# Fitting a minibinder to a right-handed beta helix

The binder covers a surface of strands and loops on a right-handed beta helix domain-containing protein from a Candidatus Woesearchaeota archaeon. Aromatic rings dot this surface, with charged and polar side chains among them. The binder, 64 residues long, meets it mainly through its second and fourth helices.

Target sequence: MFENNNINANKSCINMNSSFWNTFKNNKLQNAFFCILLKGSVLDKIYATNTTNCYYGALIHESEGVLVDRAIFRDGVFGILLTNSTLVQITEATINNNDKNGVAFELRSFNNSLSDSSITNNQGHGVKLNFFTHHNTISNNEITNNGGYGIYMDFYATSNTIQNNDLSGNTQGTYYEGDFCTGNTFTGNTP

Starting binder: MSEEIKKLIRETADELLEYAKKGKTKEFRKLHDEAEKQPDIKENLKDFYQELTEKLVDWFSKNN

The predicted pose of the binder on its target:
Amino acid sequence: MFENNNINANKSCINMNSSFWNTFKNNKLQNAFFCILLKGSVLDKIYATNTTNCYYGALIHESEGVLVDRAIFRDGVFGILLTNSTLVQITEATINNNDKNGVAFELRSFNNSLSDSSITNNQGHGVKLNFFTHHNTISNNEITNNGGYGIYMDFYATSNTIQNNDLSGNTQGTYYEGDFCTGNTFTGNTP
Amino acid sequence: MSEEIKKLIRETADELLEYAKKGKTKEFRKLHDEAEKQPDIKENLKDFYQELTEKLVDWFSKNN
């Protein structure tokens, strides 16, 4: 259990390699290149933790079964990025006011979910699915007022489910689906 | 992908890593944006992001 910490670091605030079944709760993290860096994490839980002014709020790399619940990723460059990760659940999160993308699934990330979250006022895309990401679910989110698309899909993003999201007010449009992005399902989204 | 393009990707990711190590965030962001637009890298963006991610994660996971 790693809880109730206020970390102001230059490089990384929380930095875990091959972590197993650890809980990070109620931490306030700021001013780092990575506020949260997870490599090879299994079944870790990030709960009620806030990041401010980080280049990456979080990078979850080569990880499985991570829960991100009630986290805040704000005022940075990128909110949260998943790379080559699976069974990651991001829920009840607030990802806002970042200079680029809010949330991204990239580099073969699959079977992940983003739900019941607010992704707003990011200058890039709200949610980006990129580089062979597949079978991810983006559901019941407010993805609004971002400077790019609400949902941006490219480079063989396939078989993802985008459902019941508010995608209004995104400057470039509700969503973009690039060439070779097949099998993706869009249902119940507004507009 | 040619050996010349592989070398370009490695060298660009190395330079980005050096900026990240030194906390030169503006320089990192500028080069990152420029690299995504460079024609040879743009045609091989997956390999570039893979290389960059591995370098960043490898160094930062050992150095806090």

All structures and binding outcomes here are computed predictions, and none has been measured. Each step makes one or more swaps in the baseline, the best design so far, and is compared with it.

## 1. N64L

The binder's last residue, Asn64, only grazes the target's Lys11, Ser12 and Asn15. Is N64L likely to make the binder stickier?

No, likely far less sticky. Leu64 packs against the target's Lys11 and Asn15, but the binder's Thr53 loses contact with the target's His61. A branched, greasy side chain may suit this polar spot poorly and shift helix 4. The swap is dropped.

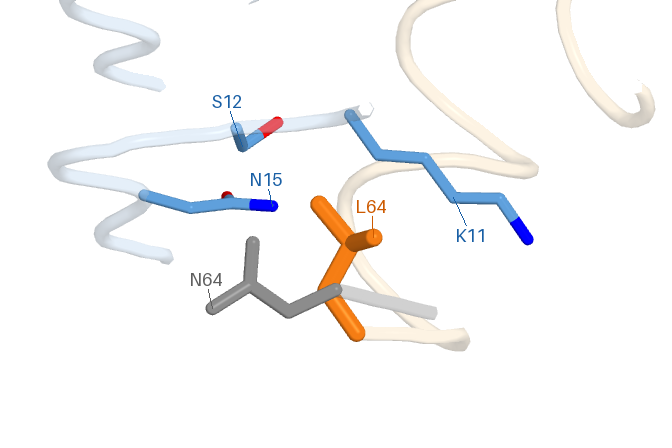
N64L beside the target's Lys11, Ser12 and Asn15, with the old side chain gray, the new one orange and target residues blue. Throughout, dashed lines are the polar contacts of just the one model drawn; the text goes by what most predictions agree on, which may be fewer bonds.

## 2. V57I and F60W

In helix 4, the binder's Val57 rests on the target's Lys39 and His61. The binder's Phe60 packs against the target's Lys11, Phe33 and Phe34 and makes a backbone hydrogen bond to Asn15. Do V57I and F60W leave the target more firmly bound than the baseline does?

No, far less firmly, by prediction. The binder no longer has a reliable modelled placement, and both swaps are discarded. Each adds bulk to what may be a snug fit, though either could be responsible.

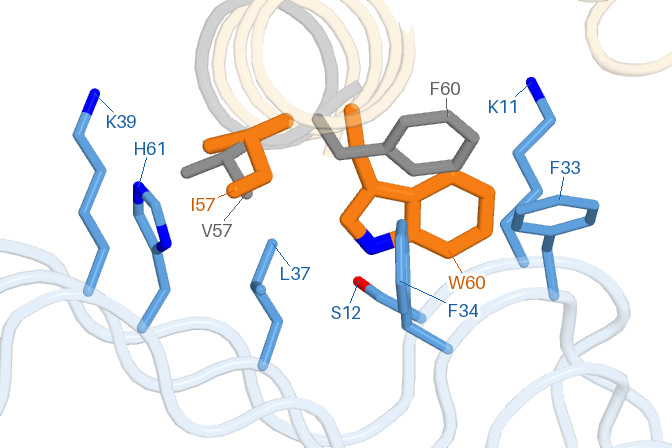
V57I and F60W with the target's Lys11, Phe33, Phe34, Lys39 and His61.

## 3. F60I and N64T

The binder's Phe60 lies against the target's Phe33 and Phe34, while its own Asn64 brushes the nearby polar residues. Would F60I with N64T be a gain or a loss for binding?

A large predicted loss, with no trustworthy arrangement of the complex. Isoleucine is hydrophobic but lacks a flat ring, which may matter against two phenylalanines. The threonine's share is unknown, and neither swap stays.

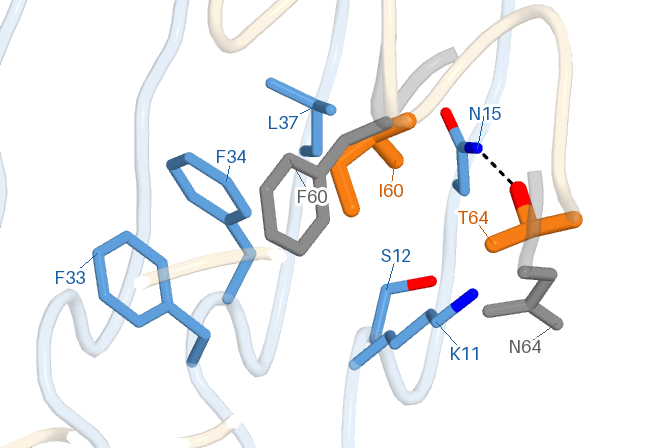
F60I and N64T near the target's Lys11, Ser12, Asn15, Phe33 and Phe34.

## 4. T53R

The binder's Thr53, in helix 4, packs against the target's His61. Is T53R likely to make the binder stickier?

No, likely less sticky. Arg53 gains a hydrogen bond to the target's Tyr56, packing on Leu81 and a salt bridge with Glu106, but gives up His61. Perhaps these contacts do not repay the cost of confining a long, charged side chain. Threonine stays.

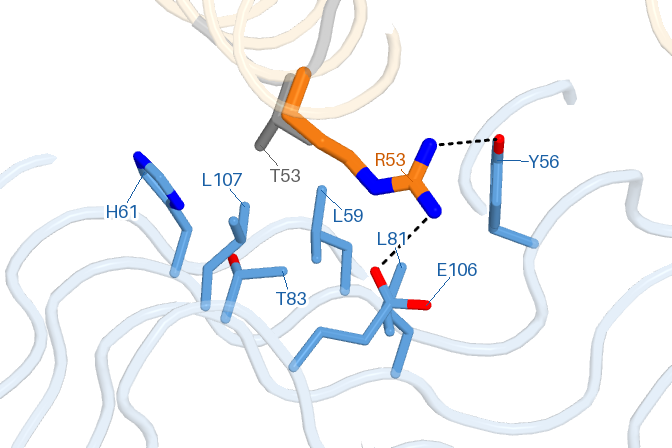
T53R among the target's Tyr56, His61, Leu81 and Glu106.

## 5. H32Y and N64A

The binder's His32, in helix 2, leans on the target's Phe78, and the binder's Asn64 has only glancing contacts. With H32Y and N64A, is the target held more firmly than by the baseline?

Yes, more firmly in the prediction, and this becomes the baseline. Tyr32 still meets the target's Phe78, now with a larger ring. Ala64 packs on the target's Lys11 and makes backbone hydrogen bonds to Ser12 and Asn15, suggesting that a small side chain lets the chain end settle closer. The credit cannot be divided between the swaps.

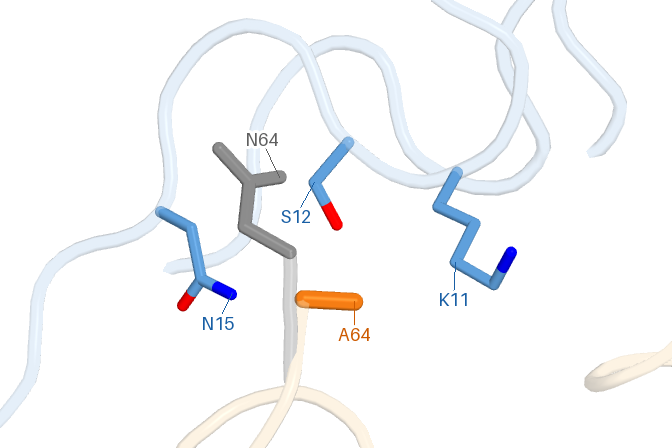
N64A beside the target's Lys11, Ser12 and Asn15.

## 6. F60H

The binder's Phe60 still packs against the target's Lys11, Phe33 and Phe34. Would F60H be a gain or a loss?

A large loss in predicted binding, leaving the binder's position uncertain. Histidine keeps a ring, but a smaller and more polar one. Together with the tryptophan and isoleucine designs, this lone swap suggests that the site prefers both the shape and the greasiness of phenylalanine, which is retained.

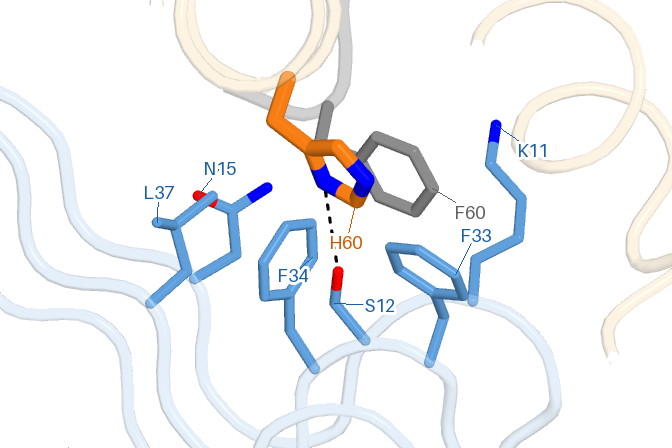
F60H with the target's Lys11, Asn15, Phe33 and Phe34.

## 7. D33G

In helix 2, the binder's Asp33 forms a salt bridge with the target's Lys100. Is D33G likely to give a stickier binder?

No, likely a much less sticky one. Gly33 makes no lasting contact with the target. The missing charge pair is a plausible cause, and glycine's flexibility may also weaken the helix. The baseline keeps aspartate.

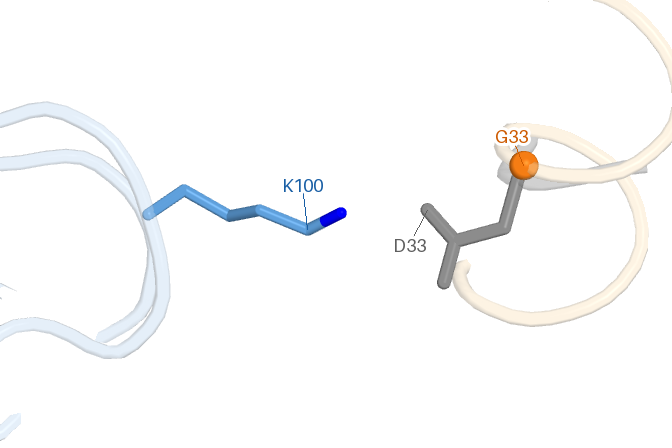
D33G opposite the target's Lys100.

## 8. F28Y and S61E

The binder's Phe28, in helix 2, packs against the target's Phe33 and Tyr55, and the binder's Ser61, in helix 4, touches the target's Asn17. Do F28Y and S61E bind the target more firmly than the baseline does?

No, less firmly, as modelled. Tyr28 keeps both aromatic partners, while Glu61 hydrogen-bonds to the target's Asn17 and forms a salt bridge with Lys39. These favorable-looking contacts do not explain the decline. Both swaps are set aside.

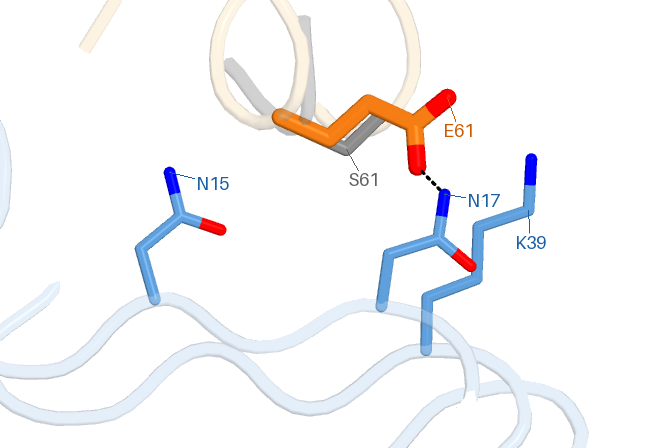
S61E near the target's Asn15, Asn17 and Lys39.

## 9. V57T and S61H

The binder's Val57 contacts the target's Lys39 and His61, and the binder's Ser61 sits against the target's Asn17. Would V57T with S61H bring a gain or a loss?

A large computed loss, so neither is kept. Thr57 holds on to the target's His61 but loses Lys39, while the binder's new histidine packs on the target's Asn17. Trading a valine methyl for a hydroxyl may spoil nonpolar packing, although the histidine's bulk could also be to blame.

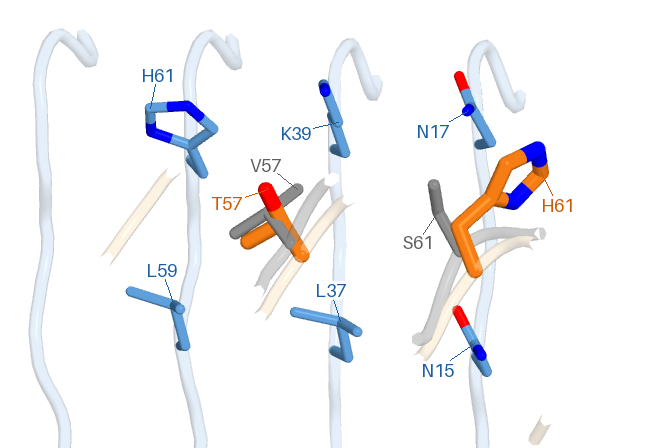
V57T and S61H with the target's Asn17, Lys39 and His61.

## 10. Q50L and A64Y

The binder's Gln50, in helix 4, just reaches the target's Leu107 and Arg108. The binder's Ala64 packs on the target's Lys11, with backbone hydrogen bonds to Ser12 and Asn15. Are Q50L and A64Y likely to make the binder stickier?

No, likely far less sticky. Leu50 only skims the target's Leu107. Tyr64 packs on the target's Asn15 but loses the Lys11 contact and both hydrogen bonds. As with leucine earlier, bulk at the chain end may be the trouble, though this pair cannot establish that. The baseline stands.

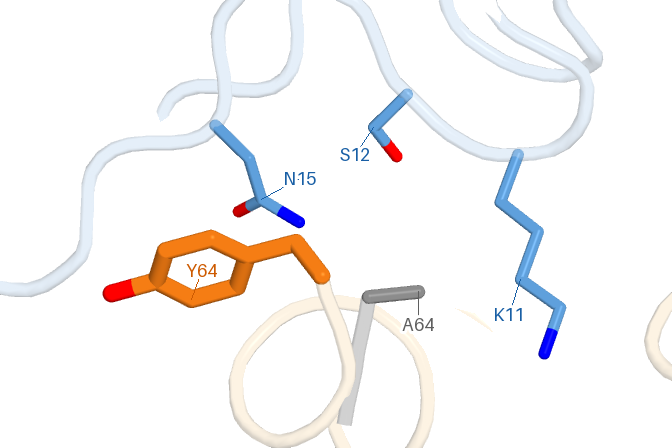
A64Y beside the target's Lys11, Ser12 and Asn15.

## 11. F28P and V57T

The binder's Phe28 rests on the target's Phe33 and Tyr55, and the binder's Val57 on the target's Lys39 and His61. Do F28P and V57T hold the target more firmly than the baseline?

No, much less firmly by prediction, and no dependable complex emerges. Proline removes the aromatic ring and may kink helix 2. Thr57 also appears in the weaker design of step 9, so either swap may contribute. Both are abandoned.

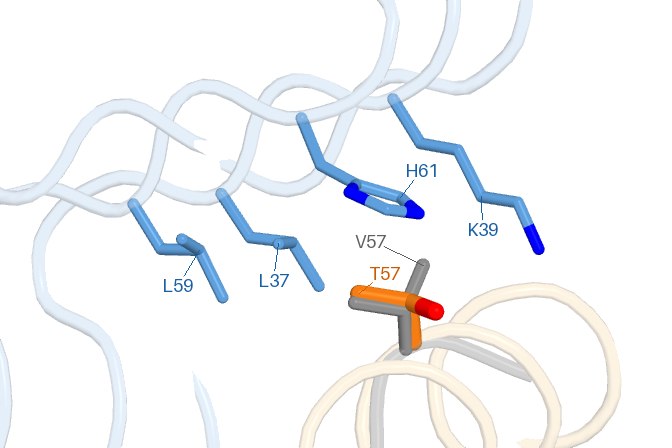
V57T among the target's Leu37, Lys39, Leu59 and His61.

## 12. F28W and L45I

The binder's Phe28 meets the target's Phe33 and Tyr55, while the binder's Leu45, in helix 4, packs on the target's Phe131. Would F28W with L45I be a gain or a loss?

A predicted loss. Trp28 adds the target's Phe78 to its partners, and Ile45 adds Phe155. The binder's Thr25 gains a backbone hydrogen bond to the target's Tyr55, while the binder's Arg29 stops packing there. The target's Lys100 picks up packing from the binder's Tyr32 and a salt bridge from the binder's Glu36.

Helix 2 may shift to accommodate tryptophan, but the added contacts leave the loss unexplained. Neither swap is carried forward.

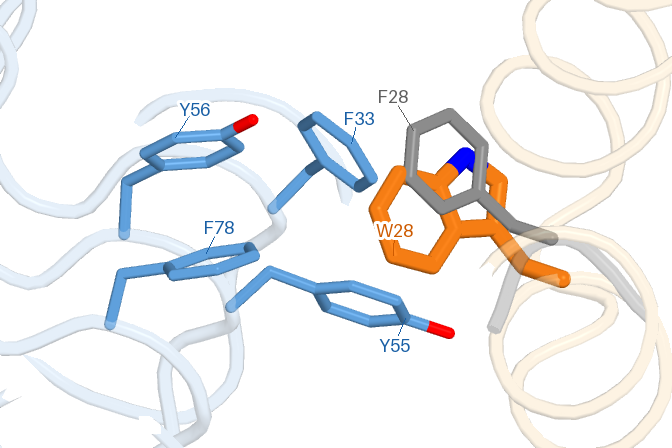
F28W with the target's Phe33, Tyr55 and Phe78.

## 13. F28Q and L56G

The binder's Phe28 and Leu56, from helices 2 and 4, both pack on the target's Phe33. They also touch its Tyr55 and Phe34, respectively. Are F28Q and L56G likely to leave the binder stickier?

No, likely far less sticky, with no convincing binding position. Together they probably strip too much hydrophobic cover from the target's Phe33, and glycine may loosen helix 4. The baseline is unchanged.

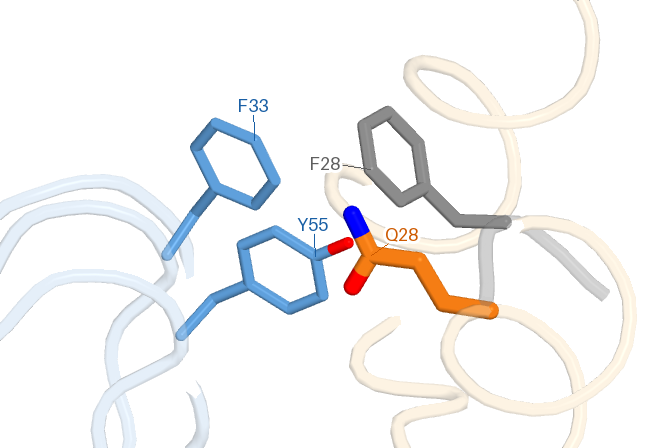
F28Q next to the target's Phe33 and Tyr55.

## 14. Q50E

The binder's Gln50 makes only faint contact with the target's Leu107 and Arg108. Does Q50E leave the target more firmly bound than the baseline does?

Yes, more firmly in the model. Glu50 packs on the target's Leu107 and forms a salt bridge with Arg108. Glutamate is nearly the same size as glutamine, so the added negative charge is the likely reason. This design becomes the baseline.

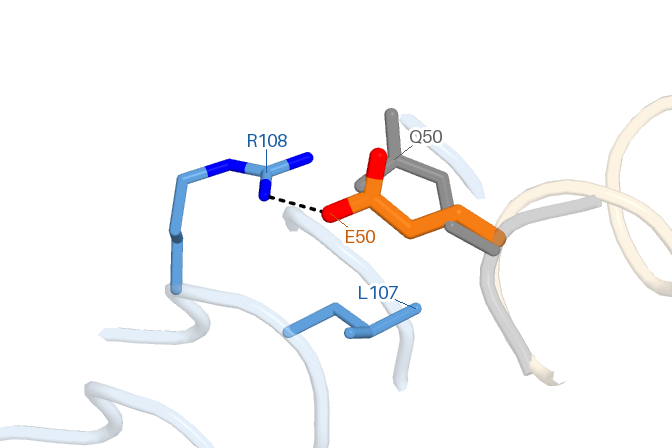
Q50E facing the target's Leu107 and Arg108.

## 15. R29S and K46M

The binder's Arg29, in helix 2, packs on the target's Tyr55 and Asp99 and forms a salt bridge with the latter, but lies near the positive Lys100. The binder's Lys46, in helix 4, packs on the target's Phe131 and Phe132, close to the positive Arg108. Would R29S with K46M be a gain or a loss?

A predicted gain, and both join the baseline. Ser29 gives up the salt bridge and hydrogen-bonds to the target's Tyr55. Met46 keeps both phenylalanines and adds the target's Leu107. The binder's Ala64 also shifts its packing from the target's Lys11 to Asn15. Each swap removes a positive charge near another, so reduced repulsion is a plausible reason, though neither is tested alone.

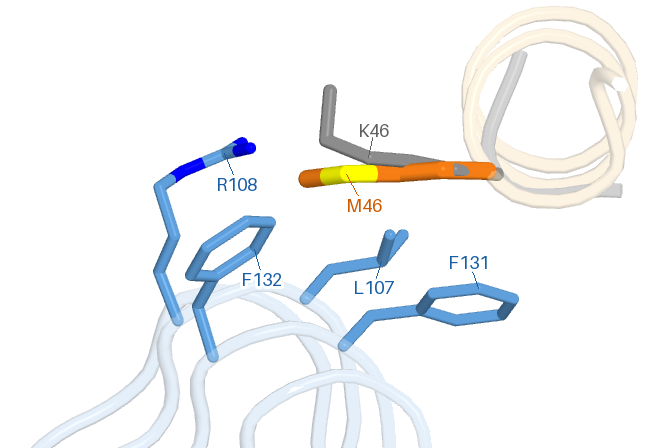
K46M among the target's Leu107, Arg108, Phe131 and Phe132.

## 16. E54D

The binder's Glu54, in helix 4, hydrogen-bonds to the target's His61 but sits near the negative Glu62. Is E54D likely to make the binder stickier?

No, likely about unchanged. The shorter Asp54 scarcely reaches the target's His61, and the binder's Ala64 moves its packing back from the target's Asn15 to Lys11. Losing the hydrogen bond may be offset by less repulsion. The baseline keeps glutamate.

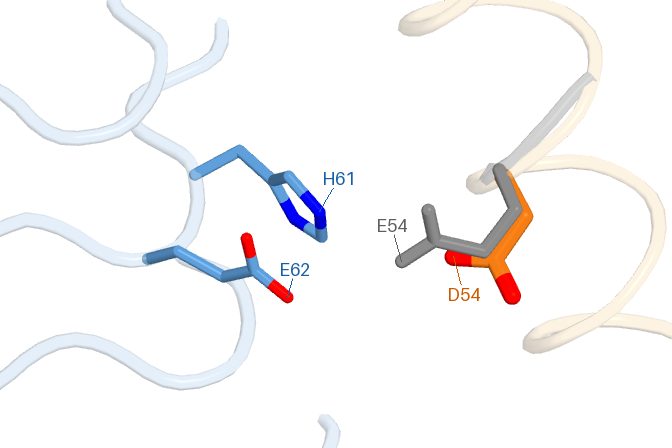
E54D near the target's His61 and Glu62.

## What this target wants

The best design comes from step 15 and carries R29S, H32Y, K46M, Q50E and N64A. Its predicted binding is far better than that of the starting design, and its interface is modelled with confidence.

Final binder: MSEEIKKLIRETADELLEYAKKGKTKEFSKLYDEAEKQPDIKENLMDFYEELTEKLVDWFSKNA

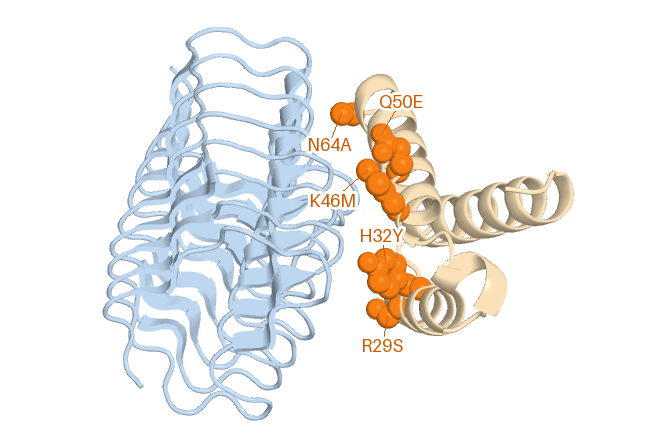
The whole final complex, with the target pale blue, the binder pale orange and side chains that differ from the start as orange spheres.

The predictions favor hydrophobic cover for the target's aromatic rings. The binder's Phe28, Leu56 and Phe60 gather around the target's Phe33, and the binder's Tyr32 meets the target's Phe78. The binder's Leu45, Met46 and Tyr49 cover the target's Phe131. Every design that replaces the binder's Phe28, Val57 or Phe60 fares worse, though among these only F60H is tested alone.

They also favor acidic side chains opposite the target's positive charges, with the binder's Asp33 facing Lys100 and its Glu50 facing Arg108. Neutral residues at binder positions 29 and 46 do well as a pair. Compact side chains are preferred at binder positions 53, 61 and 64, while position 54 accepts either acid.

The computed outcomes argue against bulk at the chain end, glycine or proline in the contacting helices, and positive charges beside the target's own. Extra contacts alone are a poor guide, since several designs gain salt bridges and still lose predicted binding.